# Questions at the Interface: a Nanobody on a BTB Domain-Containing Protein

The target is a BTB domain-containing protein from Orbiliaceae.

Target sequence: MDLSEVLKSPTIALKVGPLDSEDVATYHVHESVLIKSSHYFKQVLNSKFSETVKREIALSSPVDTPQACELFFDFAYKGKCEPKTLNPLLSYGEAYLFGEKIQAIEFKEYIYTQARAEADQKFRDLDFLFKSIKPTDTFSKPRAELLDTWGLLIEMIYEDTYDNKEEILSAATPSDAGTPFKDHLDNVKSWLETSKLDPFRGLLSQISAQYPLVIASNPRIVGLIRSIPGFAADILNYQLKSAVEEVEQKHVFELPHLYAVTRKKSP

Starting nanobody sequence: QVQLQESGGGLVQAGGSLRLSCAASGSTFTFLQMGWYRQAPGKQREFVAISYYLSTQGAGSVKGRFTISRDNAKNTVYLQMNSLEPEDTAVYYCNVARLRGSYWGQGTQVTVSA

Here is the predicted structure of the unmutated complex.
């Protein structure tokens, strides 16, 4: 939708804060922008609910923060957003949950991508420092803020996102007799597929599995592995899938003739 | 089960200060939202302040006088109340929430004398 169409479209008041509060953050936002960017707003604004009669929508859930809403507005109008905080990862977590609530798929994907880039950079840097430690070095505090933030993200995301592992397994069937072994390995990998997790759960579990020395240095995060079964399971599934892929690579490299003989049409 | 322990209420003269604390126990997760409400005799419960992870909101009637903060490591929320007025006299209730649950404290009395 181009700018001139937006400027001609009606607005609605979004009131962000506790229910029945008189001092909430209020935003006047074009309905066309909300409808384009969020299935939730599309449903509400195409209905005869009291929100459309009153020309206002109340956003009063624990994920309806002014900061998350402002990131969504920036994204919806500009196609990008940037947190105005010293803790961008935590801001991305809050925004992701807001996007989940309002069913803003494109916003969630954008936020995930930004969070992934930020996390990859920070964890790679810390991992390098940890692997460079010499016996004569004294302990220096790792980025405590990063690891404390990571713990909060694990709690935040795993409490309030959907766990689809049971759906993946319930749809899985054992390989039929006569299935080529390569096709069986593909089936096994699909049962362990972590890319079908909630993307943010995938981010949290995969980075945690990739950087165990950094993660283990924070006893609160170690405690979360013990206390959040979904997080522990995602880490393990990622590691199991990696192990299956490693076996597959060895079959192709070390025993190509034997592996090919045991299959109907190769690969 | 989540248990809330409020503290810091009491009697204070107008212009004085109090600091309320509310510690949550029995949960492995921090809360998305932690905050304070109050109820004066004969009035409905009203919003005072809430804290999310990175931002806060406060009622207009307490703007500039009350400051909310939280300590996620202790699962504790604080309300610093300055420049107290007799109209601030109320029972102050702690509230903590996540998407699937909201929990209330038993309340702590704050009394501001003229």
């Amino acid at each position: 939708m181009d700018l001139s169409e937006v400027l001609k479209s009606p607005t609605i008041a979004l009131k962000v804060g506790p229910l029945d509060s008189e001092d909430v953050a209020t935003y006047h936002v074009h309905e066309s922008v909300l409808i384009k960017s969020s299935h939730y707003f599309k449903q509400v604004l195409n209905s005869k609910f009291s929100e459309t009669v009153k020309r206002e929508i109340a956003l009063s859930s624990p994920v309806d923060t002014p900061q998350a809403c402002e990131l969504f507005f920036d994204f919806a109008y500009k196609g990008k957003c940037e947190p105005k905080t010293l803790n961008p990862l935590l801001s991305y977590g809050e925004a992701y949950l807001f996007g989940e609530k309002i069913q803003a798929i494109e916003f969630k994907e954008y936020i995930y991508t930004q969070a992934r880039a930020e996390a990859d950079q920070k964890f790679r840097d810390l991992d390098f420092l940890f692997k460079s430690i010499k016996p004569t070095d004294t302990f220096s505090k790792p980025r405590a803020e990063l690891l404390d933030t990571w713990g909060l993200l694990i709690e935040m995301i795993y409490e309030d996102t959907y766990d689809n592992k049971e759906e993946i397994l319930s749809a899985a069937t054992p390989s039929d007799a006569g299935t080529p072994f390569k096709d069986h390995l593909d089936n096994v990998k699909s049962w362990l597929e972590t890319s079908k997790l909630d993307p943010f759960r995938g981010l949290l579990s995969q980075i945690s599995a990739q950087y165990p020395l950094v993660i283990a240095s924070n006893p609160r995060i170690v405690g979360l592995i013990r206390s959040i079964p979904g997080f522990a399971a995602d880490i393990l599934n990622y590691q199991l899938k990696s192990a299956v892929e490693e076996v597959e690579q060895k079959h192709v490299f070390e025993l190509p003739h034997l592996y090919a003989v045991t299959r109907k049409k190769s690969p | 089960q989540v248990q809330l322990q409020e503290s810091g209420g009491g009697l204070v003269q107008a212009g004085g200060s109090l600091r309320l604390s509310c510690a949550a126990s029995g949960s492995t997760f921090t809360f998305l939202q932690m905050g304070w409400y109050r109820q004066a005799p004969g009035k409905q419960r009203e919003f005072v302040a809430i804290s999310y992870y990175l931002s806060t909101q406060g009622a207009g009637s307490v703007k500039g006088r009350f400051t909310i903060s939280r300590d996620n490591a202790k699962n504790t929320v604080y309300l610093q109340m300055n420049s107290l007025e007799p109209e601030d006299t109320a029972v102050y209730y702690c509230n903590v929430a996540r998407l699937r649950g909201s929990y209330w404290g038993q309340g702590t009395q704050v009394t501001v004398s003229a």

Every structure and every verdict below is a computed estimate of interface quality, with no experiment behind it; numbering runs sequentially along each chain.

## Q33E/L54M

The starting design is the current lead. Its Q33, in CDR1, rests against target P62. Its L54, in CDR2, sits against target Q67, L90 and S91. What happens if Q33 gains a negative charge and L54 becomes the longer, more flexible methionine?

Prediction: the modelled interaction gets weaker, and the current lead stays. E33 still meets P62. M54 leaves S91 but reaches T85, N87 and E94, and its backbone hydrogen-bonds to E94. Elsewhere, binder I50 loses P18. These contacts don't clearly explain the decline, and the pair doesn't show which edit matters more.

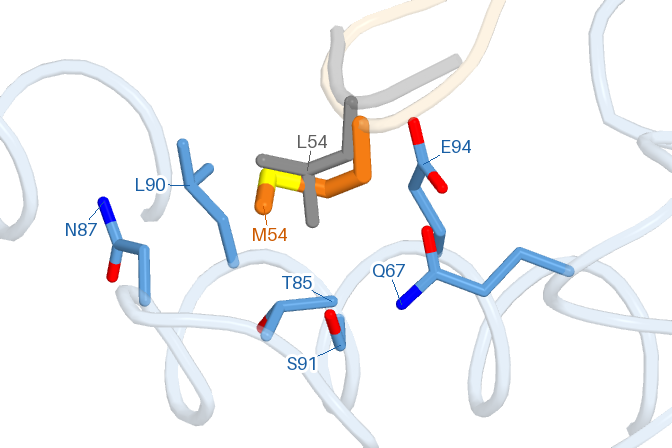
L54M, with the old side chain in gray, the new one in orange and target residues including Q67, L90, S91 and E94 in blue. These views use one predicted model apiece and draw its polar contacts as dashes; a bond that most other predictions lack is treated as absent in the text.

## Y52F/R98Q

In the current lead, CDR2 residue Y52 touches target T65, while CDR3 residue R98 lies against E159 and forms a salt bridge with it. Can the interface do without the tyrosine's hydroxyl and the arginine's charge?

Prediction: this variant is strongly disfavored by the calculation, so the lead is unchanged. The model offers no reliable placement, and the new contacts can't be read. Glutamine is polar but neutral, so losing the charge pairing with E159 is a likely contributor. Y52F changes too, and its share remains unknown.

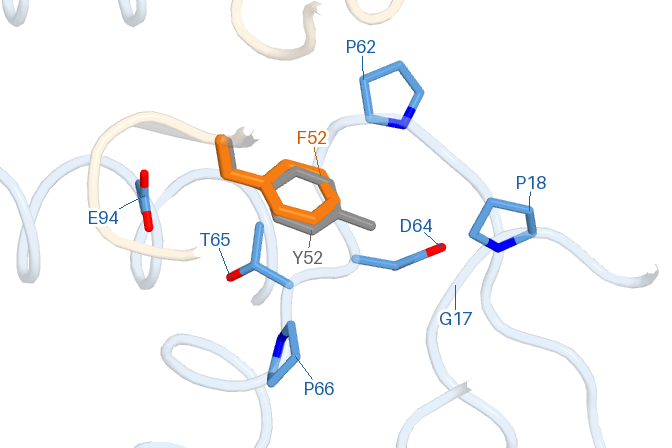
Y52F, drawn with target residues including P18, P62, T65 and P66.

## F29L/L32M

Both edits fall in CDR1. F29 of the current lead touches target E155, E159 and I228; L32 touches P62. Would a smaller, non-aromatic residue at 29 and a flexible one at 32 serve as well?

Prediction: the calculation sees no real difference, and the current lead is kept. L29 holds on to E155 but gives up E159 and I228. M32 keeps P62 and adds V63. Perhaps the gain at one position offsets the loss at the other, though the pair can't prove it.

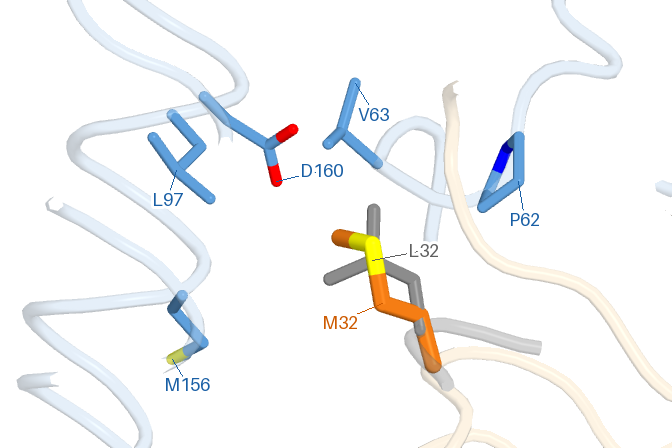
L32M, shown beside target residues P62, V63, L97, M156 and D160.

## T28Q/R98M

T28, in CDR1, only grazes target E155 and S227 in the current lead. R98 makes its salt bridge with E159. Suppose T28 becomes a longer polar residue and R98 a long but uncharged one: is length enough?

Prediction: the modelled interaction gets much weaker, and the lead stands. No trustworthy pose emerges, so there are no new contacts to interpret. Methionine can't form a salt bridge, which plausibly hurts opposite E159. T28Q may also contribute.

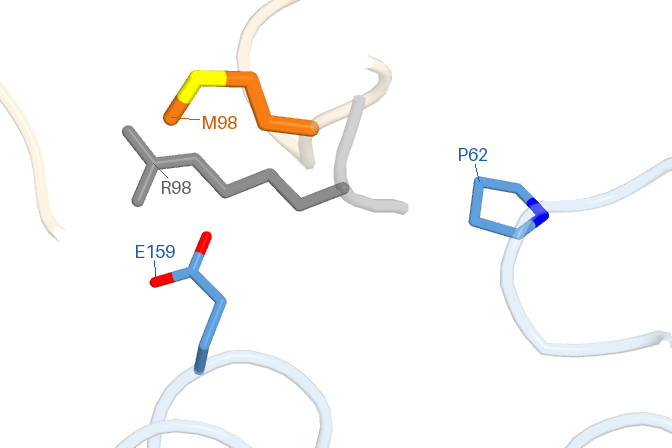
R98M, laid onto the earlier design's pose, with target residues P62 and E159.

## L54P

L54 of the current lead, in CDR2, nestles against target Q67, L90 and S91. Proline is also nonpolar, but its ring restricts the backbone. Does a nonpolar side chain suffice here?

Prediction: no; the edit is heavily disfavored by the calculation, and L54 remains in the lead. The model can't settle on a dependable arrangement. A likely reason is that proline stiffens the loop while offering a different shape from leucine's.

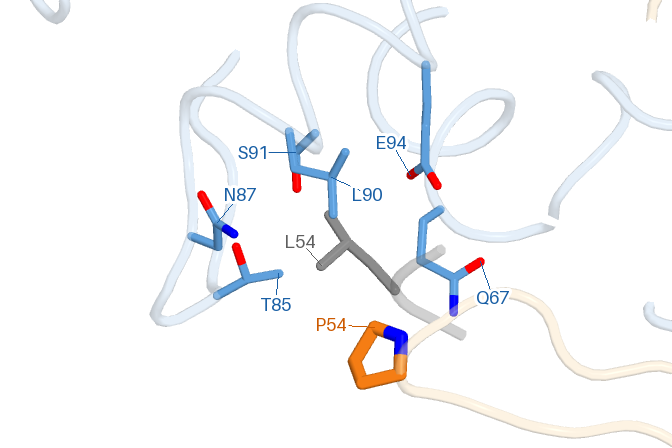
L54P, with nearby target residues Q67, T85, N87, L90, S91 and E94.

## S55I

Next door in CDR2, S55 of the current lead is small and polar and has only slight contact with target T65. Could a larger, greasy isoleucine make more of this spot?

Prediction: the modelled interaction becomes far weaker, so S55 stays. With no credible pose, the fate of the T65 contact is unknown. This is a single edit, so the drop belongs to it; isoleucine's extra bulk may be hard to accommodate here.

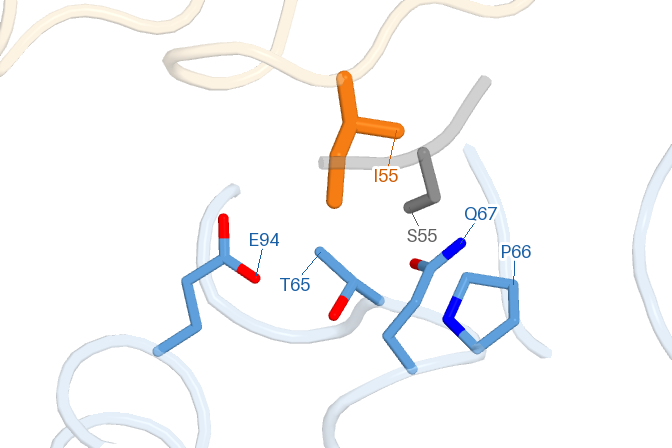
S55I, alongside target residues T65, P66, Q67 and E94.

## R98S/L99W

Two neighbors in CDR3 change together. In the current lead, R98 pairs with target E159, and L99 lies against V63 and D160. What if the first becomes short and neutral while the second becomes a large aromatic?

Prediction: the calculation comes down hard against this variant, and the lead is retained. Its binding arrangement is too uncertain to describe. Serine removes the positive charge facing E159, and tryptophan is much bulkier than leucine. Either change could be costly, and the test can't separate them.

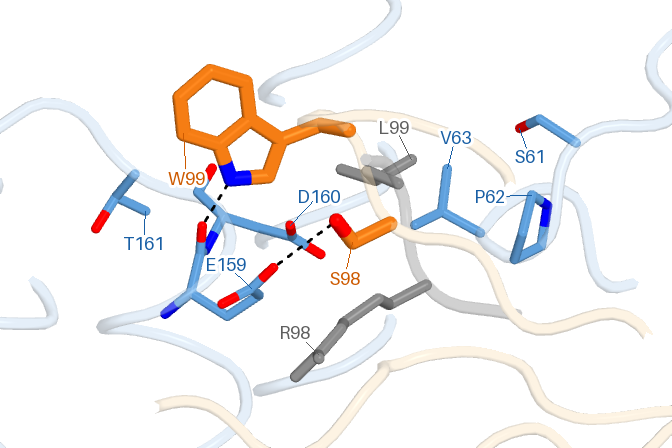
R98S/L99W, with target residues including P62, V63, E159 and D160.

## L99F

Here L99 of the current lead changes alone. It touches target V63 and D160 from CDR3. Is a flat aromatic ring a fair exchange for leucine's compact, branched side chain?

Prediction: the modelled interaction weakens greatly, and leucine stays in the lead. The pose is again unreliable, so new contacts can't be named. Because nothing else changes, the result speaks directly about position 99: phenylalanine's larger ring probably suits the space less well.

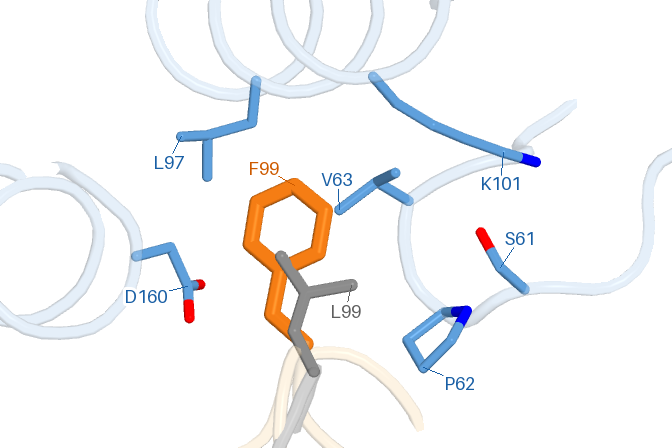
L99F, with target residues S61, P62, V63, L97, K101 and D160.

## L54H

Back in CDR2, L54 of the current lead meets target Q67, L90 and S91. Would histidine, with a more polar ring, be welcome in that company?

Prediction: it is strongly disfavored by the calculation, and the lead keeps L54. No firm placement is available for comparison. Histidine lacks leucine's greasy character, which probably makes it a poorer partner for L90.

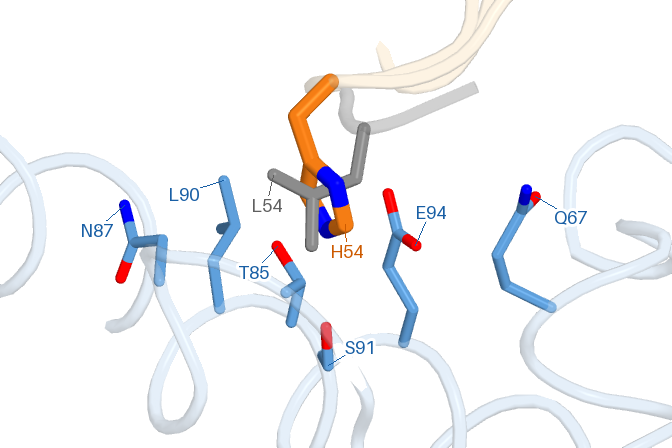
L54H, set against target residues Q67, T85, N87, L90, S91 and E94.

## F29W/L99I

F29 of the current lead spans target E155, E159 and I228; L99 sits on V63 and D160. If F29 becomes a larger aromatic and L99 its own isomer, how much does shape matter?

Prediction: the modelled interaction gets far weaker, with no change of lead. The calculation gives no sound pose. Tryptophan's extra size at 29 may be a problem, as may isoleucine's different branching at 99, but this variant can't assign the blame.

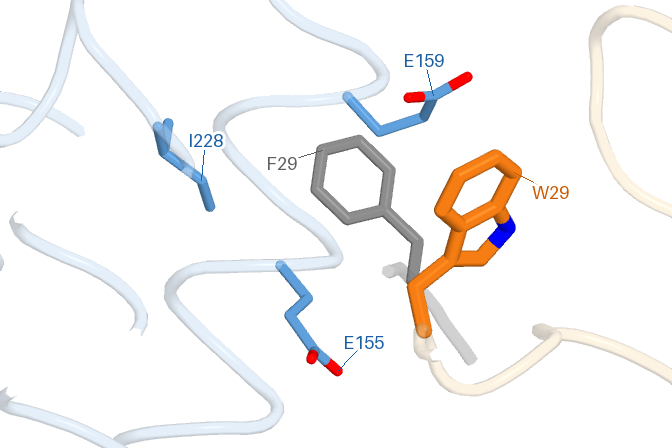
F29W, with target residues E155, E159 and I228.

## L32Y/I50P

In the current lead, L32 of CDR1 touches target P62, and I50 of CDR2 touches P18. What follows from a bulky aromatic at 32 and a backbone-restricting proline at 50?

Prediction: the variant is disfavored by a wide margin, and the current lead holds. The pose is too doubtful to yield contacts. Proline could disturb the CDR2 backbone, and tyrosine could crowd its surroundings; the two effects remain entangled.

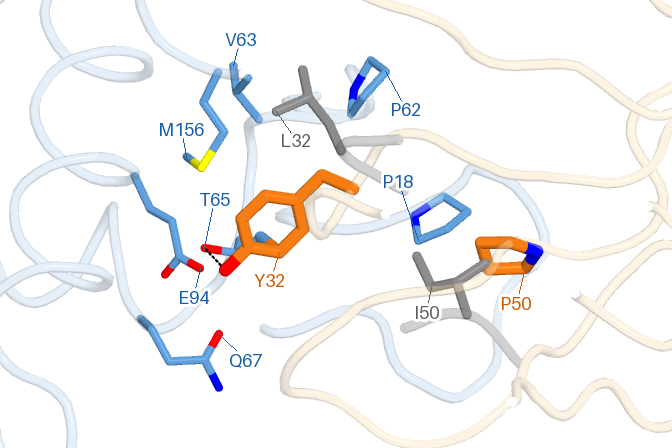
L32Y/I50P, with target residues including P18, P62, V63 and M156.

## Y53I/R98K

Y53 of the current lead, in CDR2, touches target L90, E94 and M156, and its backbone hydrogen-bonds to E94. R98 holds its salt bridge with E159. Can an aliphatic residue replace the tyrosine, and can lysine do arginine's job?

Prediction: the modelled interaction gets stronger, and this variant becomes the current lead. I53 keeps L90 and M156 but loses E94, including the backbone bond. K98 preserves the salt bridge with E159, as its positive charge would suggest. Binder L32 also gains V63, L97 and M156, while Q57 loses its contacts with V16 and P66. The benefit belongs to the pair.

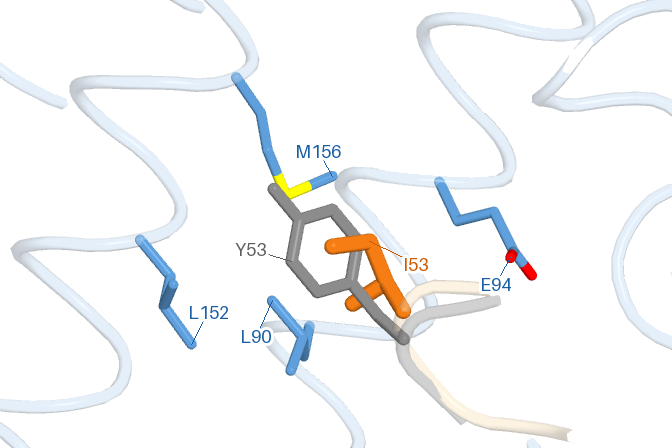
Y53I, with target residues L90, E94, L152 and M156.

## F29D/L32M

In the new lead, F29 touches target E159, and L32 reaches P62, V63, L97 and M156. What does a negative charge at 29 do, with methionine at 32?

Prediction: the modelled interaction becomes much weaker, so the Y53I/R98K lead remains. D29 makes only marginal contact with E155, while M32 retains all four of leucine's partners. Aspartate near the acidic E155 and E159 probably meets repulsion, which makes F29D the likelier culprit, though not a proven one. Binder Y52 also loses P62.

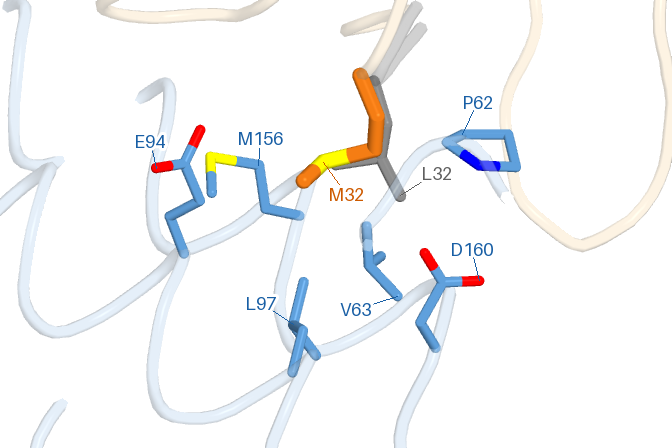
L32M, with target residues P62, V63, E94, L97, M156 and D160.

## Y52L

Y52 of the current lead touches target P62 and T65 from CDR2. If leucine takes its place, is the aromatic ring missed?

Prediction: the edit is disfavored by the calculation, and Y52 stays in the lead. L52 keeps P62 but loses T65. Other binder residues retreat as well: L32 from V63, Q57 from a hydrogen bond to the D23 backbone, and N72 from L152. Leucine is smaller and lacks the ring and hydroxyl, which may explain its reduced reach.

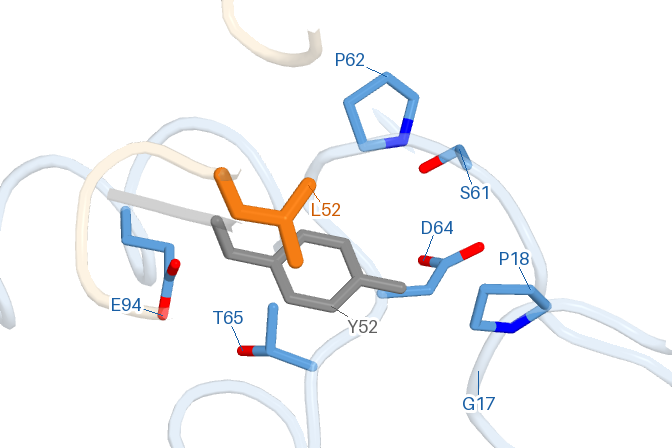
Y52L, with target residues including P18, P62, D64 and T65.

## T28K/L99I

In the current lead, T28 brushes target E155 and S227, and L99 sits on V63 and D160. Does a positive charge at 28 help, with isoleucine at 99?

Prediction: the modelled interaction gets weaker, and the lead is unchanged. K28 now rests firmly against S227, and I99 keeps both of leucine's partners. The losses lie elsewhere: binder L32 drops V63 and L97, and Y52 drops P62. Why this happens isn't clear from the contacts, and neither edit can be singled out.

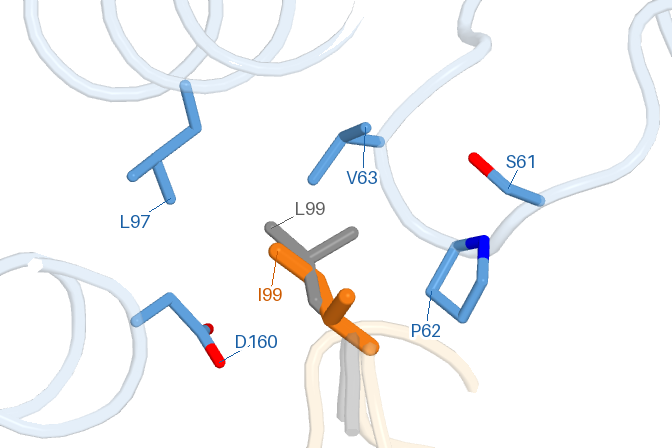
L99I, with target residues S61, P62, V63, L97 and D160.

## L32K

L32 of the current lead lies in CDR1 among target P62, V63, L97 and M156, with the acidic E159 and D160 nearby. Should this position stay greasy, or could it carry a positive charge?

Prediction: the single edit is favored by the calculation, and L32K joins Y53I/R98K in the current lead. K32 gives up P62 and V63 but keeps L97 and M156. It also forms salt bridges with E159 and D160, and its side chain hydrogen-bonds to the M156 backbone. Opposite charges offer a natural explanation. Nearby, binder I53 exchanges L90 for L152, and L54 gains E94.

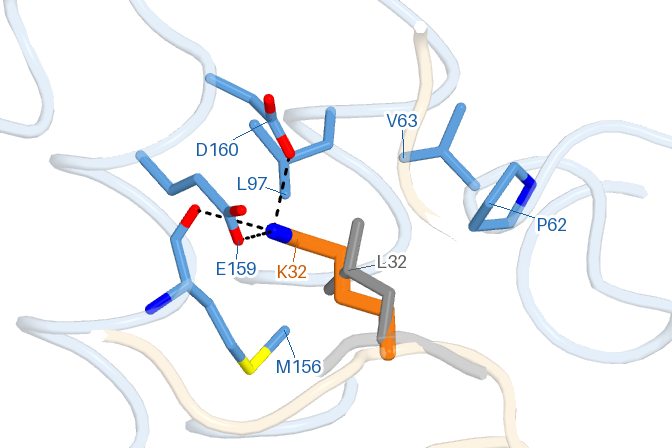
L32K, with target residues P62, V63, L97, M156, E159 and D160.

## L54R/L99V

L54 of the current lead touches target L90, S91 and E94, and its backbone hydrogen-bonds to E94. L99 lies against V63 and D160. Can arginine exploit the acidic E94 while a smaller valine fills in at 99?

Prediction: the modelled interaction gets far weaker, and the current lead stays. R54 keeps only L90, losing S91 and E94 along with the backbone bond. V99 has just faint contact with P62, V63 and D160, plausibly because it is shorter than leucine. Binder I53 also loses L152. The two edits share the result.

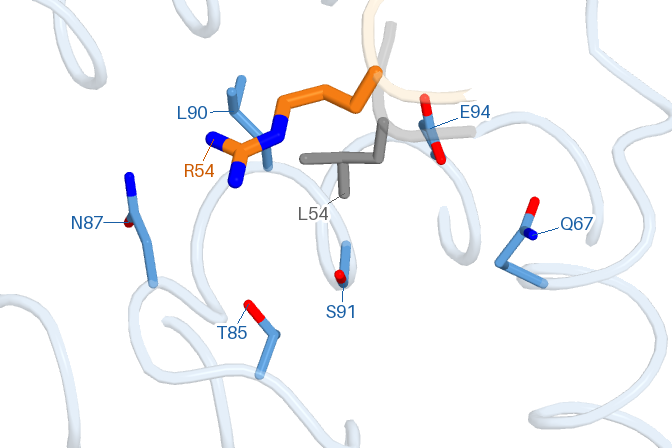
L54R, with target residues Q67, T85, N87, L90, S91 and E94.

## The overall best design

The best design is the lead carrying Y53I, R98K and L32K. Its modelled interaction is far stronger than that of the starting nanobody.

Final nanobody sequence: QVQLQESGGGLVQAGGSLRLSCAASGSTFTFKQMGWYRQAPGKQREFVAISYILSTQGAGSVKGRFTISRDNAKNTVYLQMNSLEPEDTAVYYCNVAKLRGSYWGQGTQVTVSA

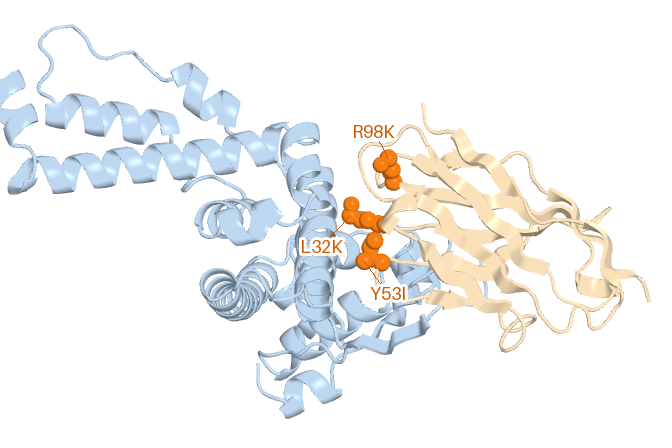
The whole final complex, with the target in pale blue, the binder in pale orange and the side chains that differ from the start as orange spheres.

## What this target wants from a binder

The predictions favor positive charge opposite the target's acidic helix. At binder position 98, lysine keeps the salt bridge with E159 that arginine made, while every variant with a neutral residue there falls sharply, always alongside another edit. At position 32, lysine gives the clearest single-edit gain, meeting E159 and D160 while still touching L97 and M156. Methionine there is tolerated in one pair; tyrosine appears only in a failing pair.

Leucine is the favored choice at 54, near L90, S91 and E94. Proline and histidine each do badly alone, and methionine and arginine appear only in weaker pairs. Leucine also looks best at 99, against V63 and D160: phenylalanine alone is strongly disfavored, and tryptophan, isoleucine and valine occur only in weaker pairs.

Around these positions, the predictions favor keeping tyrosine at 52 over leucine, and small serine at 55 over isoleucine. Isoleucine at 53 works in the best design, though its gain arrived together with R98K. At 29, a nonpolar residue seems safer than aspartate beside E155 and E159; leucine is tolerated in a pair, while tryptophan's failure is shared with another edit.

The main things to avoid, then, are losing the positive charge at 98, adding negative charge near the acidic helix, and replacing the leucines at 54 and 99.